A methionine at the end of a strand, two places along from a leucine, marks a greasy patch on a dirigent protein from the conifers (Pinidae). That patch is the target of a 63-residue minibinder.

Target sequence: MAAQKSINLSPLAVIVLLMAGTHLHHHAVGMEMKKTQIEFYMHDVVKALKNATTAVKVTDGPPGFGMIRVIDDSLTEGPQHNSKELGRARGMYVQDSLSGVNLLLVFTVIFQAGEHNGSTLSLQGQDDTNDKQREVSIVGGTGHFRHATGHAILETQLTMGANVILRFNVTVLH

Starting binder: LKIDDVKIEVFIDDDGNEIYRFYHDGRSAELRIDPGGHSYFDAENDEDVELFKDIALEVIDER

In silico complex, binder last:
């Protein structure tokens, strides 16, 4: 068919094309991501007085390149020890830089209380402990956070010898 | 233990650190905030760390 400058489209065909375009646009928009902001404090306890440690070194020798700790760290609403527990961070961290202060973080945030109870987020990224703020990726989730992406900003709230309290600000798209 | 129950000394040391010293019933602990903003909390023993750590956290939150 030869191309026509004024293409002979009926008014109905124009309406169908506009509706199809609107339907495709609404379909794409209808898949919009929900954005959720979550704050919690993670308590990494390498040396414990009254409670068992929450982080155990599974590699031989002193801390340094190649050190691995397995963690089951408490997550709380506030930084204080009597703050409401929201869940656990379970996984590991690895000292994986030759130049000294980076940790690869690989763990699952498991919510056990609060509005996200029963859901999880999977986190992975590099923690350069020289930085005030560090960023890691949200690489997935379960339950309410199925298909999650996003990021977490973490700061060391307090260092107490080998123990730390970390503040997390998590942005989840799901 | 509450922050109102504790004597707190505050000063800047020679290296530019903000120093908070906490005292209660002959026990003490120290919060040091370095010029980079990193916070370190320490005491003579683990019992004193536990006694004062929530007060140190409250000080950090109020800054």
């Amino acid at each position: 068919m030869a191309a026509q400058k004024s293409i002979n489209l009926s008014p109905l065909a124009v309406i169908v094309l506009l509706m199809a375009g609107t339907h495709l646009h609404h379909h794409a928009v209808g898949m919009e991501m929900k954005k959720t902001q979550i704050e919690f404090y993670m308590h990494d306890v390498v040396k414990a007085l009254k409670n068992a440690t929450t982080a155990v070194k599974v590699t031989d020798g002193p801390p340094g390149f190649g050190m691995i700790r397995v963690i089951d760290d408490s997550l709380t609403e506030g930084p204080q020890h009597n703050s409401k527990e929201l869940g656990r961070a379970r996984g590991m961290y690895v000292q994986d830089s030759l130049s000294g202060v980076n940790l690869l973080l690989v763990f699952t945030v498991i919510f056990q209380a609060g509005e996200h109870n029963g859901s999880t987020l999977s986190l992975q990224g590099q923690d350069d402990t020289n930085d005030k703020q560090r960023e890691v990726s949200i690489v997935g989730g379960t339950g309410h956070f199925r298909h999650a992406t996003g990021h977490a900003i973490l700061e060391t709230q307090l260092t107490m010898g080998a123990n730390v309290i970390l503040r997390f600000n998590v942005t989840v798209l799901h | 233990l509450k922050i109102d129950d504790v004597k707190i000394e505050v000063f800047i040391d020679d290296d530019g650190n903000e120093i908070y010293r906490f005292y209660h019933d002959g026990r003490s602990a120290e919060l040091r905030i370095d010029p980079g903003g990193h916070s370190y909390f320490d005491a003579e023993n683990d019992e004193d760390v536990e006694l004062f750590k929530d007060i140190a956290l409250e000080v950090i939150d109020e800054r």

Every structure and outcome here comes from computational prediction, so effects on binding are plausible estimates rather than measurements.

The binder's fourth strand pairs with target T159 through the backbones of S39 and F41. Its helix lies across target L158, M160, I165 and the loops carrying K47, L49 and P79 to H81. Each trial edits the working design, the best binder so far.

What happens with G36→L and F41→M? Loop residue G36 grazes target K132, while F41 rests on target L158 and M160. The pair is predicted to be harmless, and the working design stays. M41 keeps the same contacts and L36 only brushes the target, suggesting that position 41 does not need an aromatic ring.

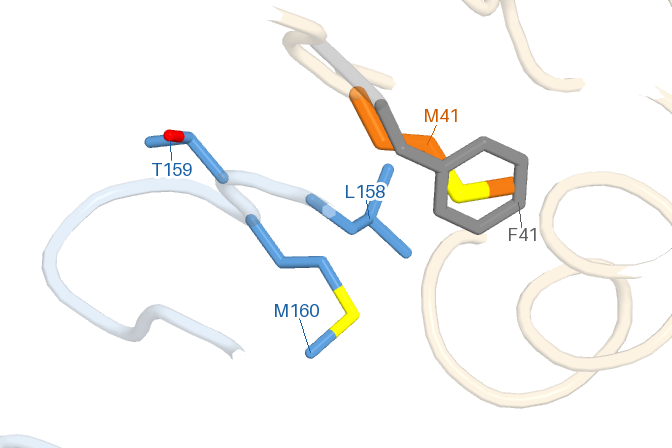
F41→M beside target L158, T159 and M160, with the old side chain gray, the new one orange and target residues blue. The close-ups each come from a single predicted structure, whose polar contacts are dashed; a bond that most other predictions lack is treated as absent in the text.

How does the helix take D46→E, D54→P, L57→A and E58→R? D46 forms a salt bridge with target K47, D54 hydrogen-bonds to target H81, L57 sits against target P79, L158 and I165, and E58 skims target Q80. The set is expected to hurt. No reliable pose emerges, perhaps because proline disrupts the helix and alanine leaves a hydrophobic gap.

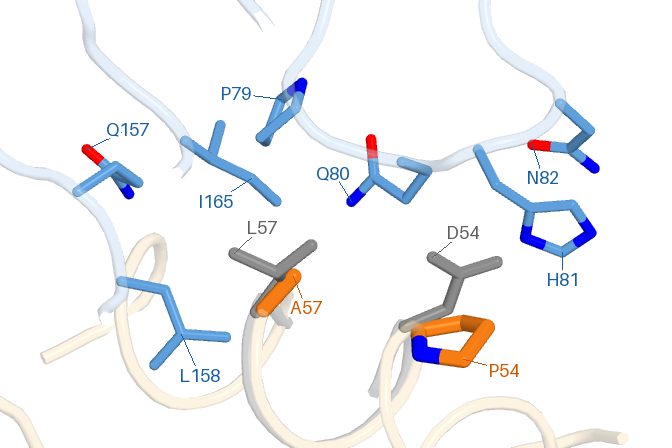
L57→A and D54→P, overlaid on the earlier pose near target P79, H81 and L158.

What about four aromatics, D46→Y, K53→W, D54→Y and L57→Y? K53 lies against target H81 and M160, and the others make the helix contacts just described. This variant scores below the working design. Its placement is uncertain, and so many rings may crowd the interface.

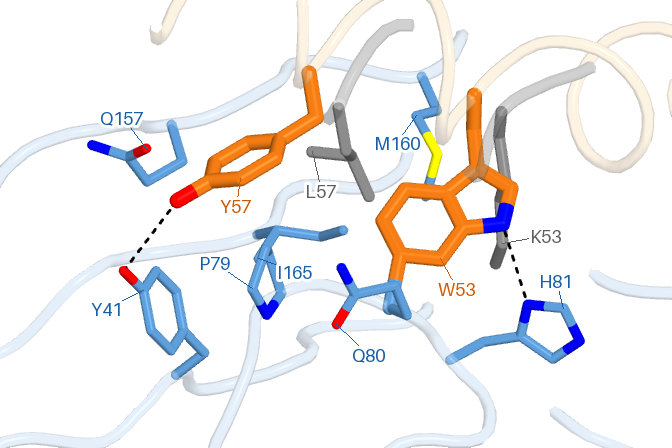
K53→W and L57→Y near target P79, H81, M160 and I165.

Do L31→F and I60→T matter? L31, on the third strand, and I60, on the helix, hardly reach target L158, and I60 also grazes target Q157. The edits are predicted to be harmful, leaving no dependable pose. Such faint contacts explain little, though both residues may support the binder's own fold.

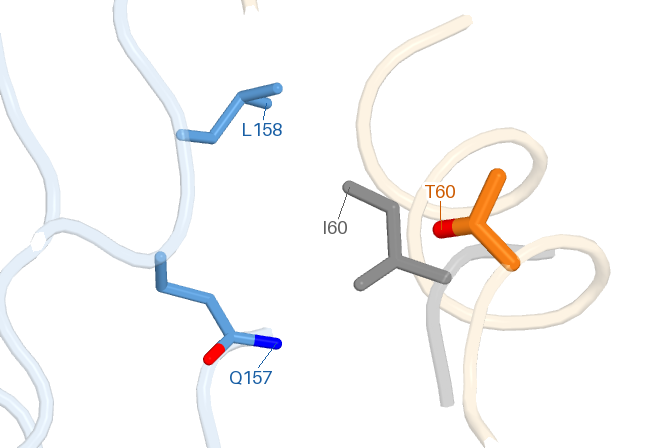
I60→T, overlaid on the earlier pose near target Q157 and L158.

How do L31→K and E50→M fare? L31 skims target L158, and helix residue E50 skims target L49. Together they are expected to hurt. The binder finds no convincing position, possibly because lysine brings charge into a nonpolar spot.

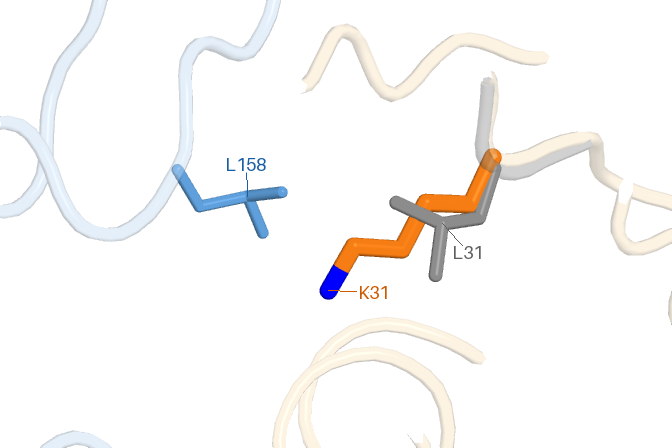
L31→K, overlaid on the earlier pose beside target L158.

What follows from F41→L and E47→D? F41 covers target L158 and M160, and E47 leans on target L49 from the helix. The pair scores far above the working design and replaces it. L41 keeps the strand pairing and the L158 contact, binder V49 now meets target M160, and D47 makes no steady contact. A smaller residue at 41 may let the helix settle, though neither edit is tested alone.

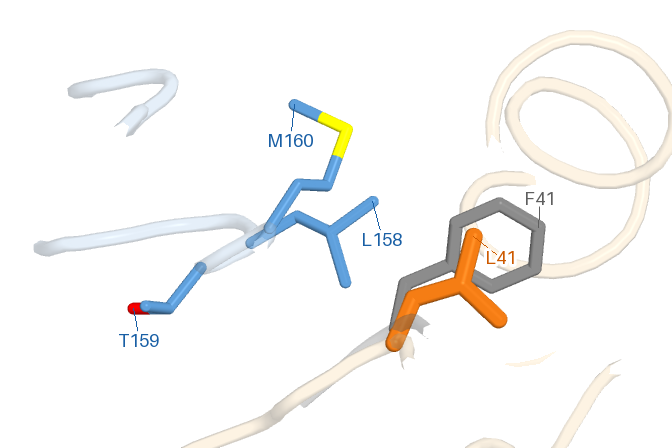
F41→L beside target L158, T159 and M160.

Where do E50→A and L57→Q lead? E50 now rests against target L49 and K50, and L57 against target P79, L158 and I165. The prediction is that they are very harmful, with no trustworthy pose. Alanine offers less surface, and a polar amide probably suits the greasy patch poorly.

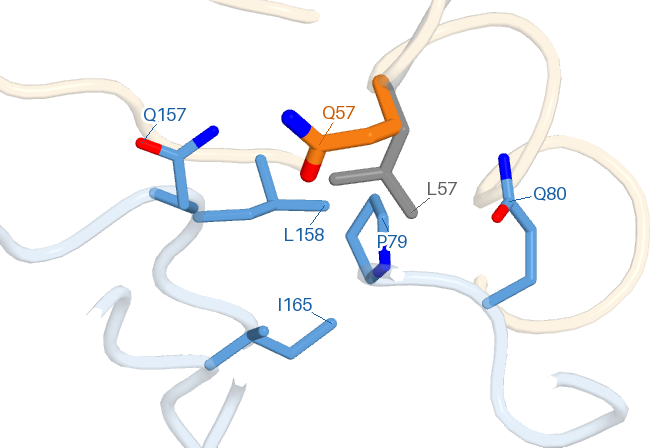
L57→Q, overlaid on the earlier pose near target P79, L158 and I165.

What of Y40→F, E50→P, D54→L and L57→P? Y40 lies on target T159 and D54 on target Q80, while E50 and L57 touch the same partners as before. This set is expected to hurt badly. No credible pose remains, most likely because two prolines, lacking backbone NH groups, break the helix.

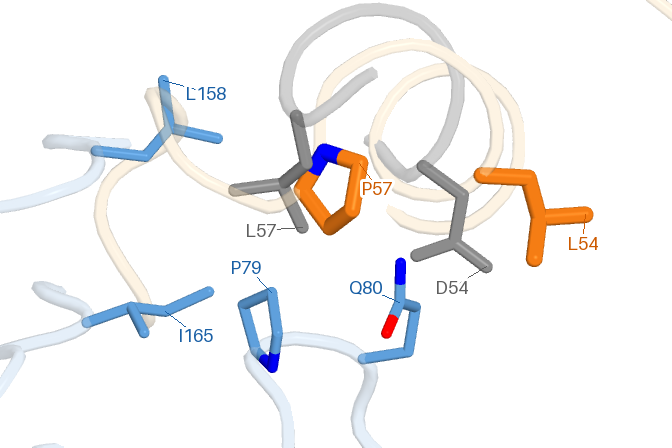
L57→P and D54→L, overlaid on the earlier pose near target P79, Q80 and L158.

How do E30→R and E50→L compare? E30, on the third strand, has no lasting target contact, whereas E50 touches target L49 and K50. The pair is predicted to be helpful and is carried forward. R30 still makes no steady contact, and L50 keeps both partners. Leucine plausibly matches their hydrocarbon surfaces better, although R30 could contribute indirectly.

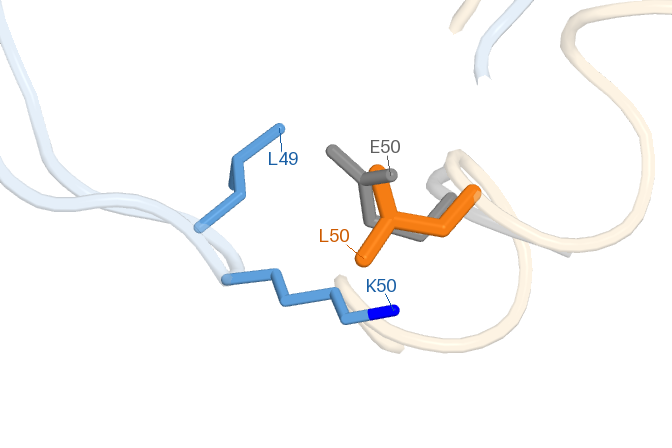
E50→L beside target L49 and K50.

What do K2→H and D54→S do? Loop residue K2 has no steady partner on the target, while D54 touches target Q80 and hydrogen-bonds to target H81 and its backbone. The variant scores below the working design. H2 gains no partner, and S54 makes only a backbone hydrogen bond to Q80. Serine may be too short to engage this loop as aspartate does.

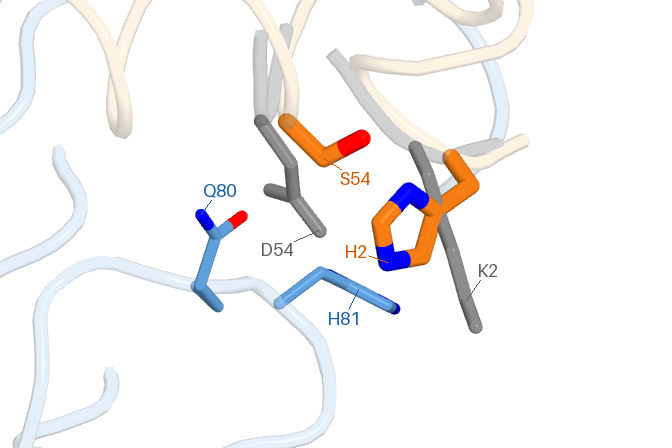
D54→S and K2→H, with target Q80 and H81.

What is the effect of S39→L and L57→I? S39 pairs with the backbone of target T159, and L57 nestles against target P79, L158 and I165. A large loss is predicted, and the pose becomes unreliable. Leucine may be too bulky at 39, or isoleucine's branching near the backbone may fit poorly at 57.

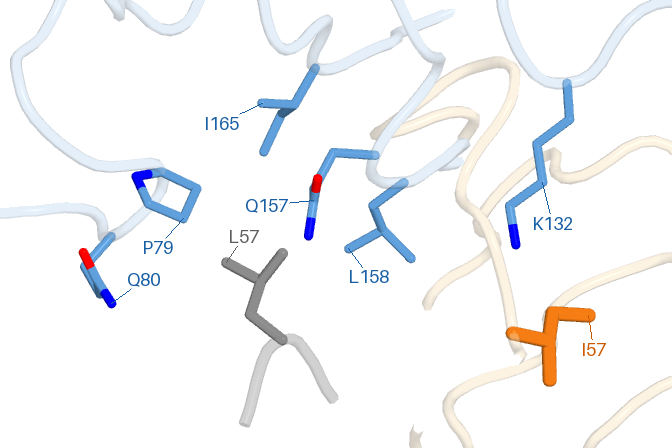
L57→I, overlaid on the earlier pose near target P79, L158 and I165.

How does the binder respond to G36→K, H38→M, S39→A and K53→M? G36 grazes target K132, H38 hydrogen-bonds to the backbone of target N130, S39 pairs with target T159, and K53 touches target M160. The set is expected to help and becomes the working design. M38 lies against target K132 and T156, M53 spans target H81 and M160, A39 preserves the pairing, and K36 makes only faint contact. Added nonpolar packing may outweigh lost hydrogen bonds, including one from binder D54 to the H81 backbone, but the four edits cannot be separated.

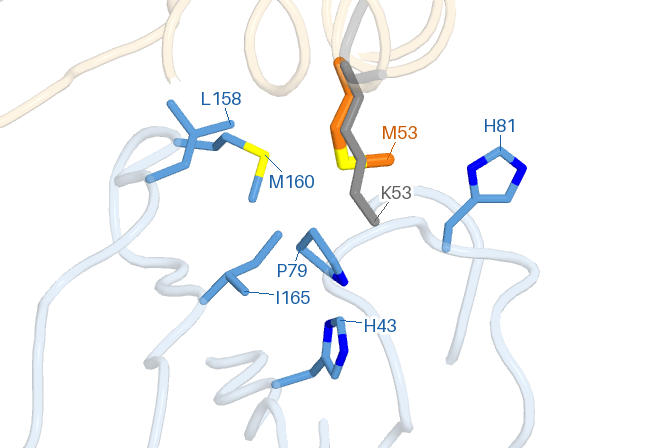
K53→M near target H81, L158 and M160.

What comes of R27→K and V49→A? R27, on the third strand, makes no steady target contact, and helix residue V49 touches target M160. They are predicted to be harmful. A49 still reaches M160 and K27 gains no partner, while binder D54 leaves target Q80. The cause is unclear from these shifts.

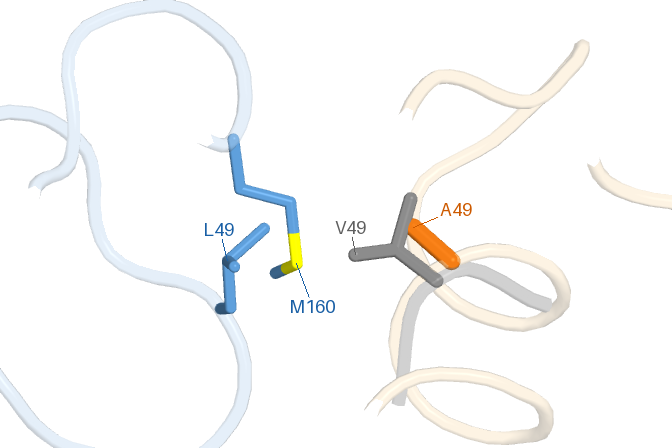
V49→A beside target L49 and M160.

And if V49→A comes with L41→I? V49 meets target M160, and L41 lies on target L158. This pair is predicted to be harmless, leaving the working design in place. I41 reaches both residues, and binder A49, D46 and L50 all touch M160. The neighbors may make up for alanine's smaller size.

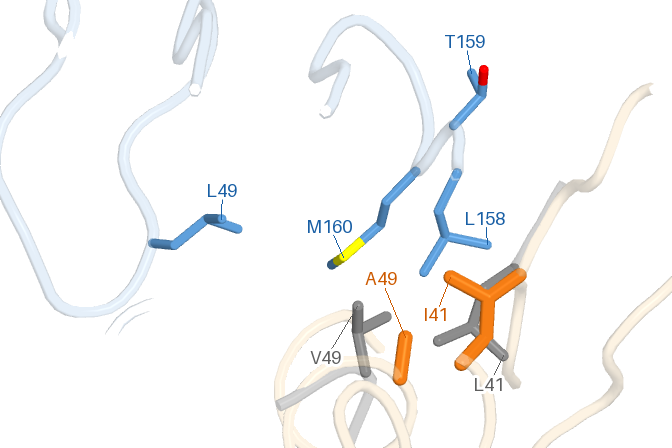
L41→I and V49→A near target L49, L158, T159 and M160.

What results from M38→Q, V49→T, A56→V and L57→D? M38 touches target K132 and T156, V49 touches target M160, A56 grazes target L158, and L57 covers target P79 and L158. The variant scores far below the working design. T49 keeps M160 and V56 presses on L158, but Q38 retains only faint contact, and D57 gives up L158 while hydrogen-bonding to target Q80. Polar groups probably replace this packing poorly.

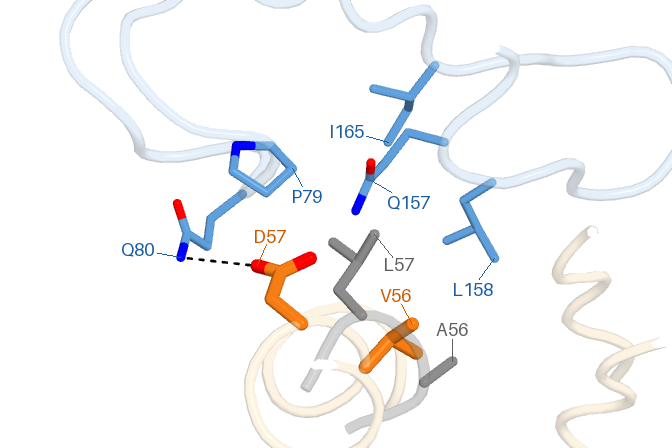
L57→D and A56→V near target P79, Q80 and L158.

How do M38→F, Y40→K, L41→A and L57→H work out? M38 rests on target K132 and T156, Y40 on target T159, and L41 and L57 share target L158. The edits are expected to hurt. F38 extends to target N130 and D131, and H57 hydrogen-bonds to target Q157 and the P79 backbone. However, K40 hardly touches T159 and A41 offers L158 less surface, which may cancel those gains.

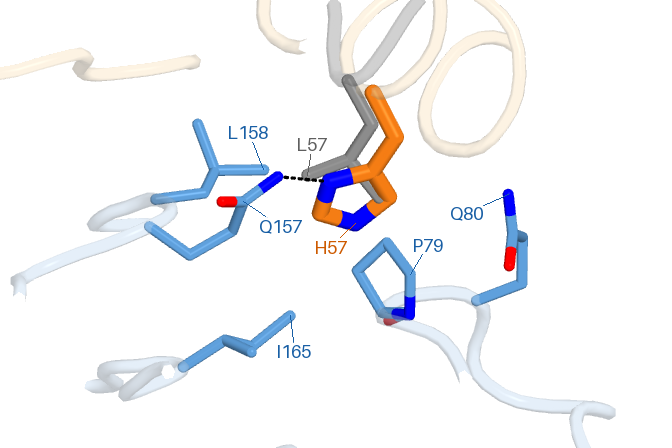
L57→H near target P79, Q157 and L158.

What if L41→I is paired with A43→V? L41 contacts target L158, and loop residue A43 has no steady target contact. The combination is predicted to be harmful. I41 adds target M160, V43 gains no partner, and binder L50 slips from target L49 toward H81. Since I41 was tolerated in another pairing, valine may be disturbing the loop before the helix.

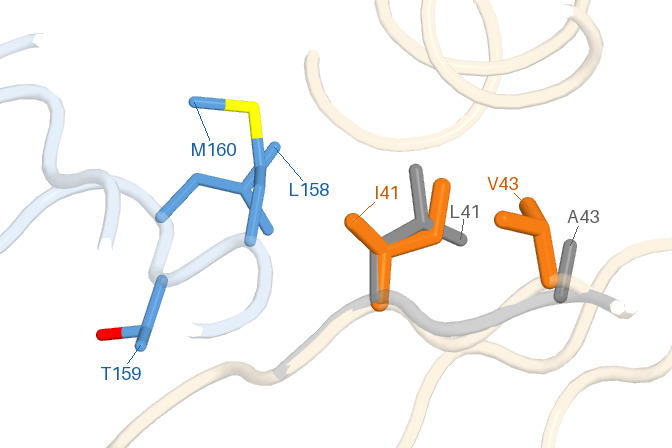
L41→I and A43→V, with target L158, T159 and M160.

What happens when A43→V accompanies D54→S? A43 has no regular partner on the target, and D54 rests on target Q80. This variant scores below the working design. S54 makes a backbone hydrogen bond to Q80, V43 remains out of steady contact, and binder D46 loses target L49. Each edit has appeared in another unfavorable pair, so either could be responsible.

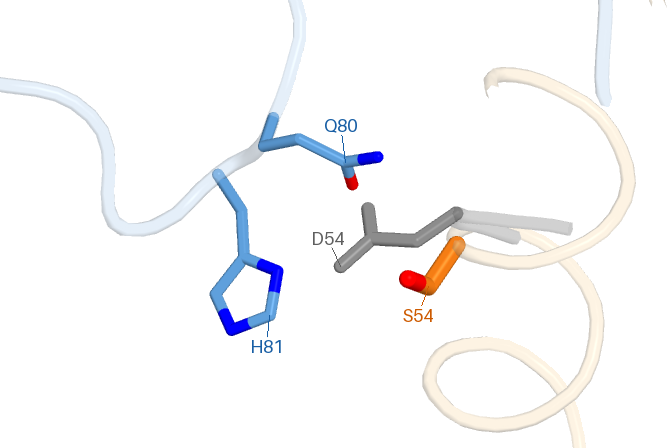
D54→S beside target Q80 and H81.

The best design overall carries E30→R, G36→K, H38→M, S39→A, F41→L, E47→D, E50→L and K53→M. It scores far above the start, with a confidently predicted interface.

Final binder: LKIDDVKIEVFIDDDGNEIYRFYHDGRSARLRIDPKGMAYLDAENDDDVLLFMDIALEVIDER

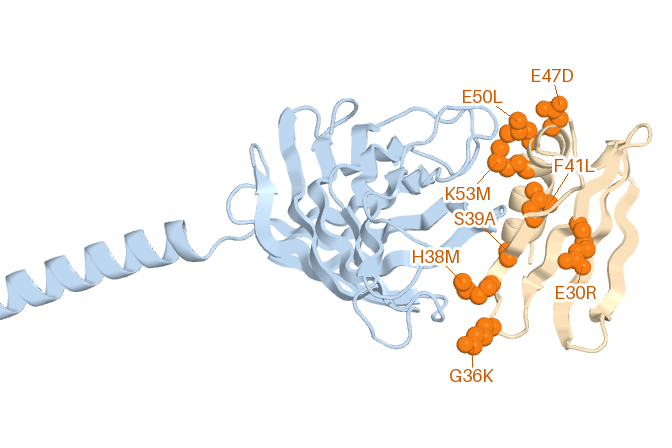
The final complex, with the target pale blue, the binder pale orange and side chains that differ from the start as orange spheres.

For this target, the predictions favor a strand that pairs with target T159 through binder positions 39 and 41, beside an intact helix. Along the strand they favor a small residue at 39, tyrosine at 40, and a medium aliphatic side chain at 41 against target L158, with M38 on target K132 and T156. On the helix they favor nonpolar packing: L50 on target L49 and K50, V49 and M53 around target M160, and L57 on target P79 and L158. Aspartate suits binder position 54, beside target Q80.

Every variant replacing binder L57 scores lower, though always with other edits present. The predictions also argue against helix prolines, clusters of large aromatics, polar substitutes on the greasy patch, and changes to binder L31 or A43, despite how little those two touch the target.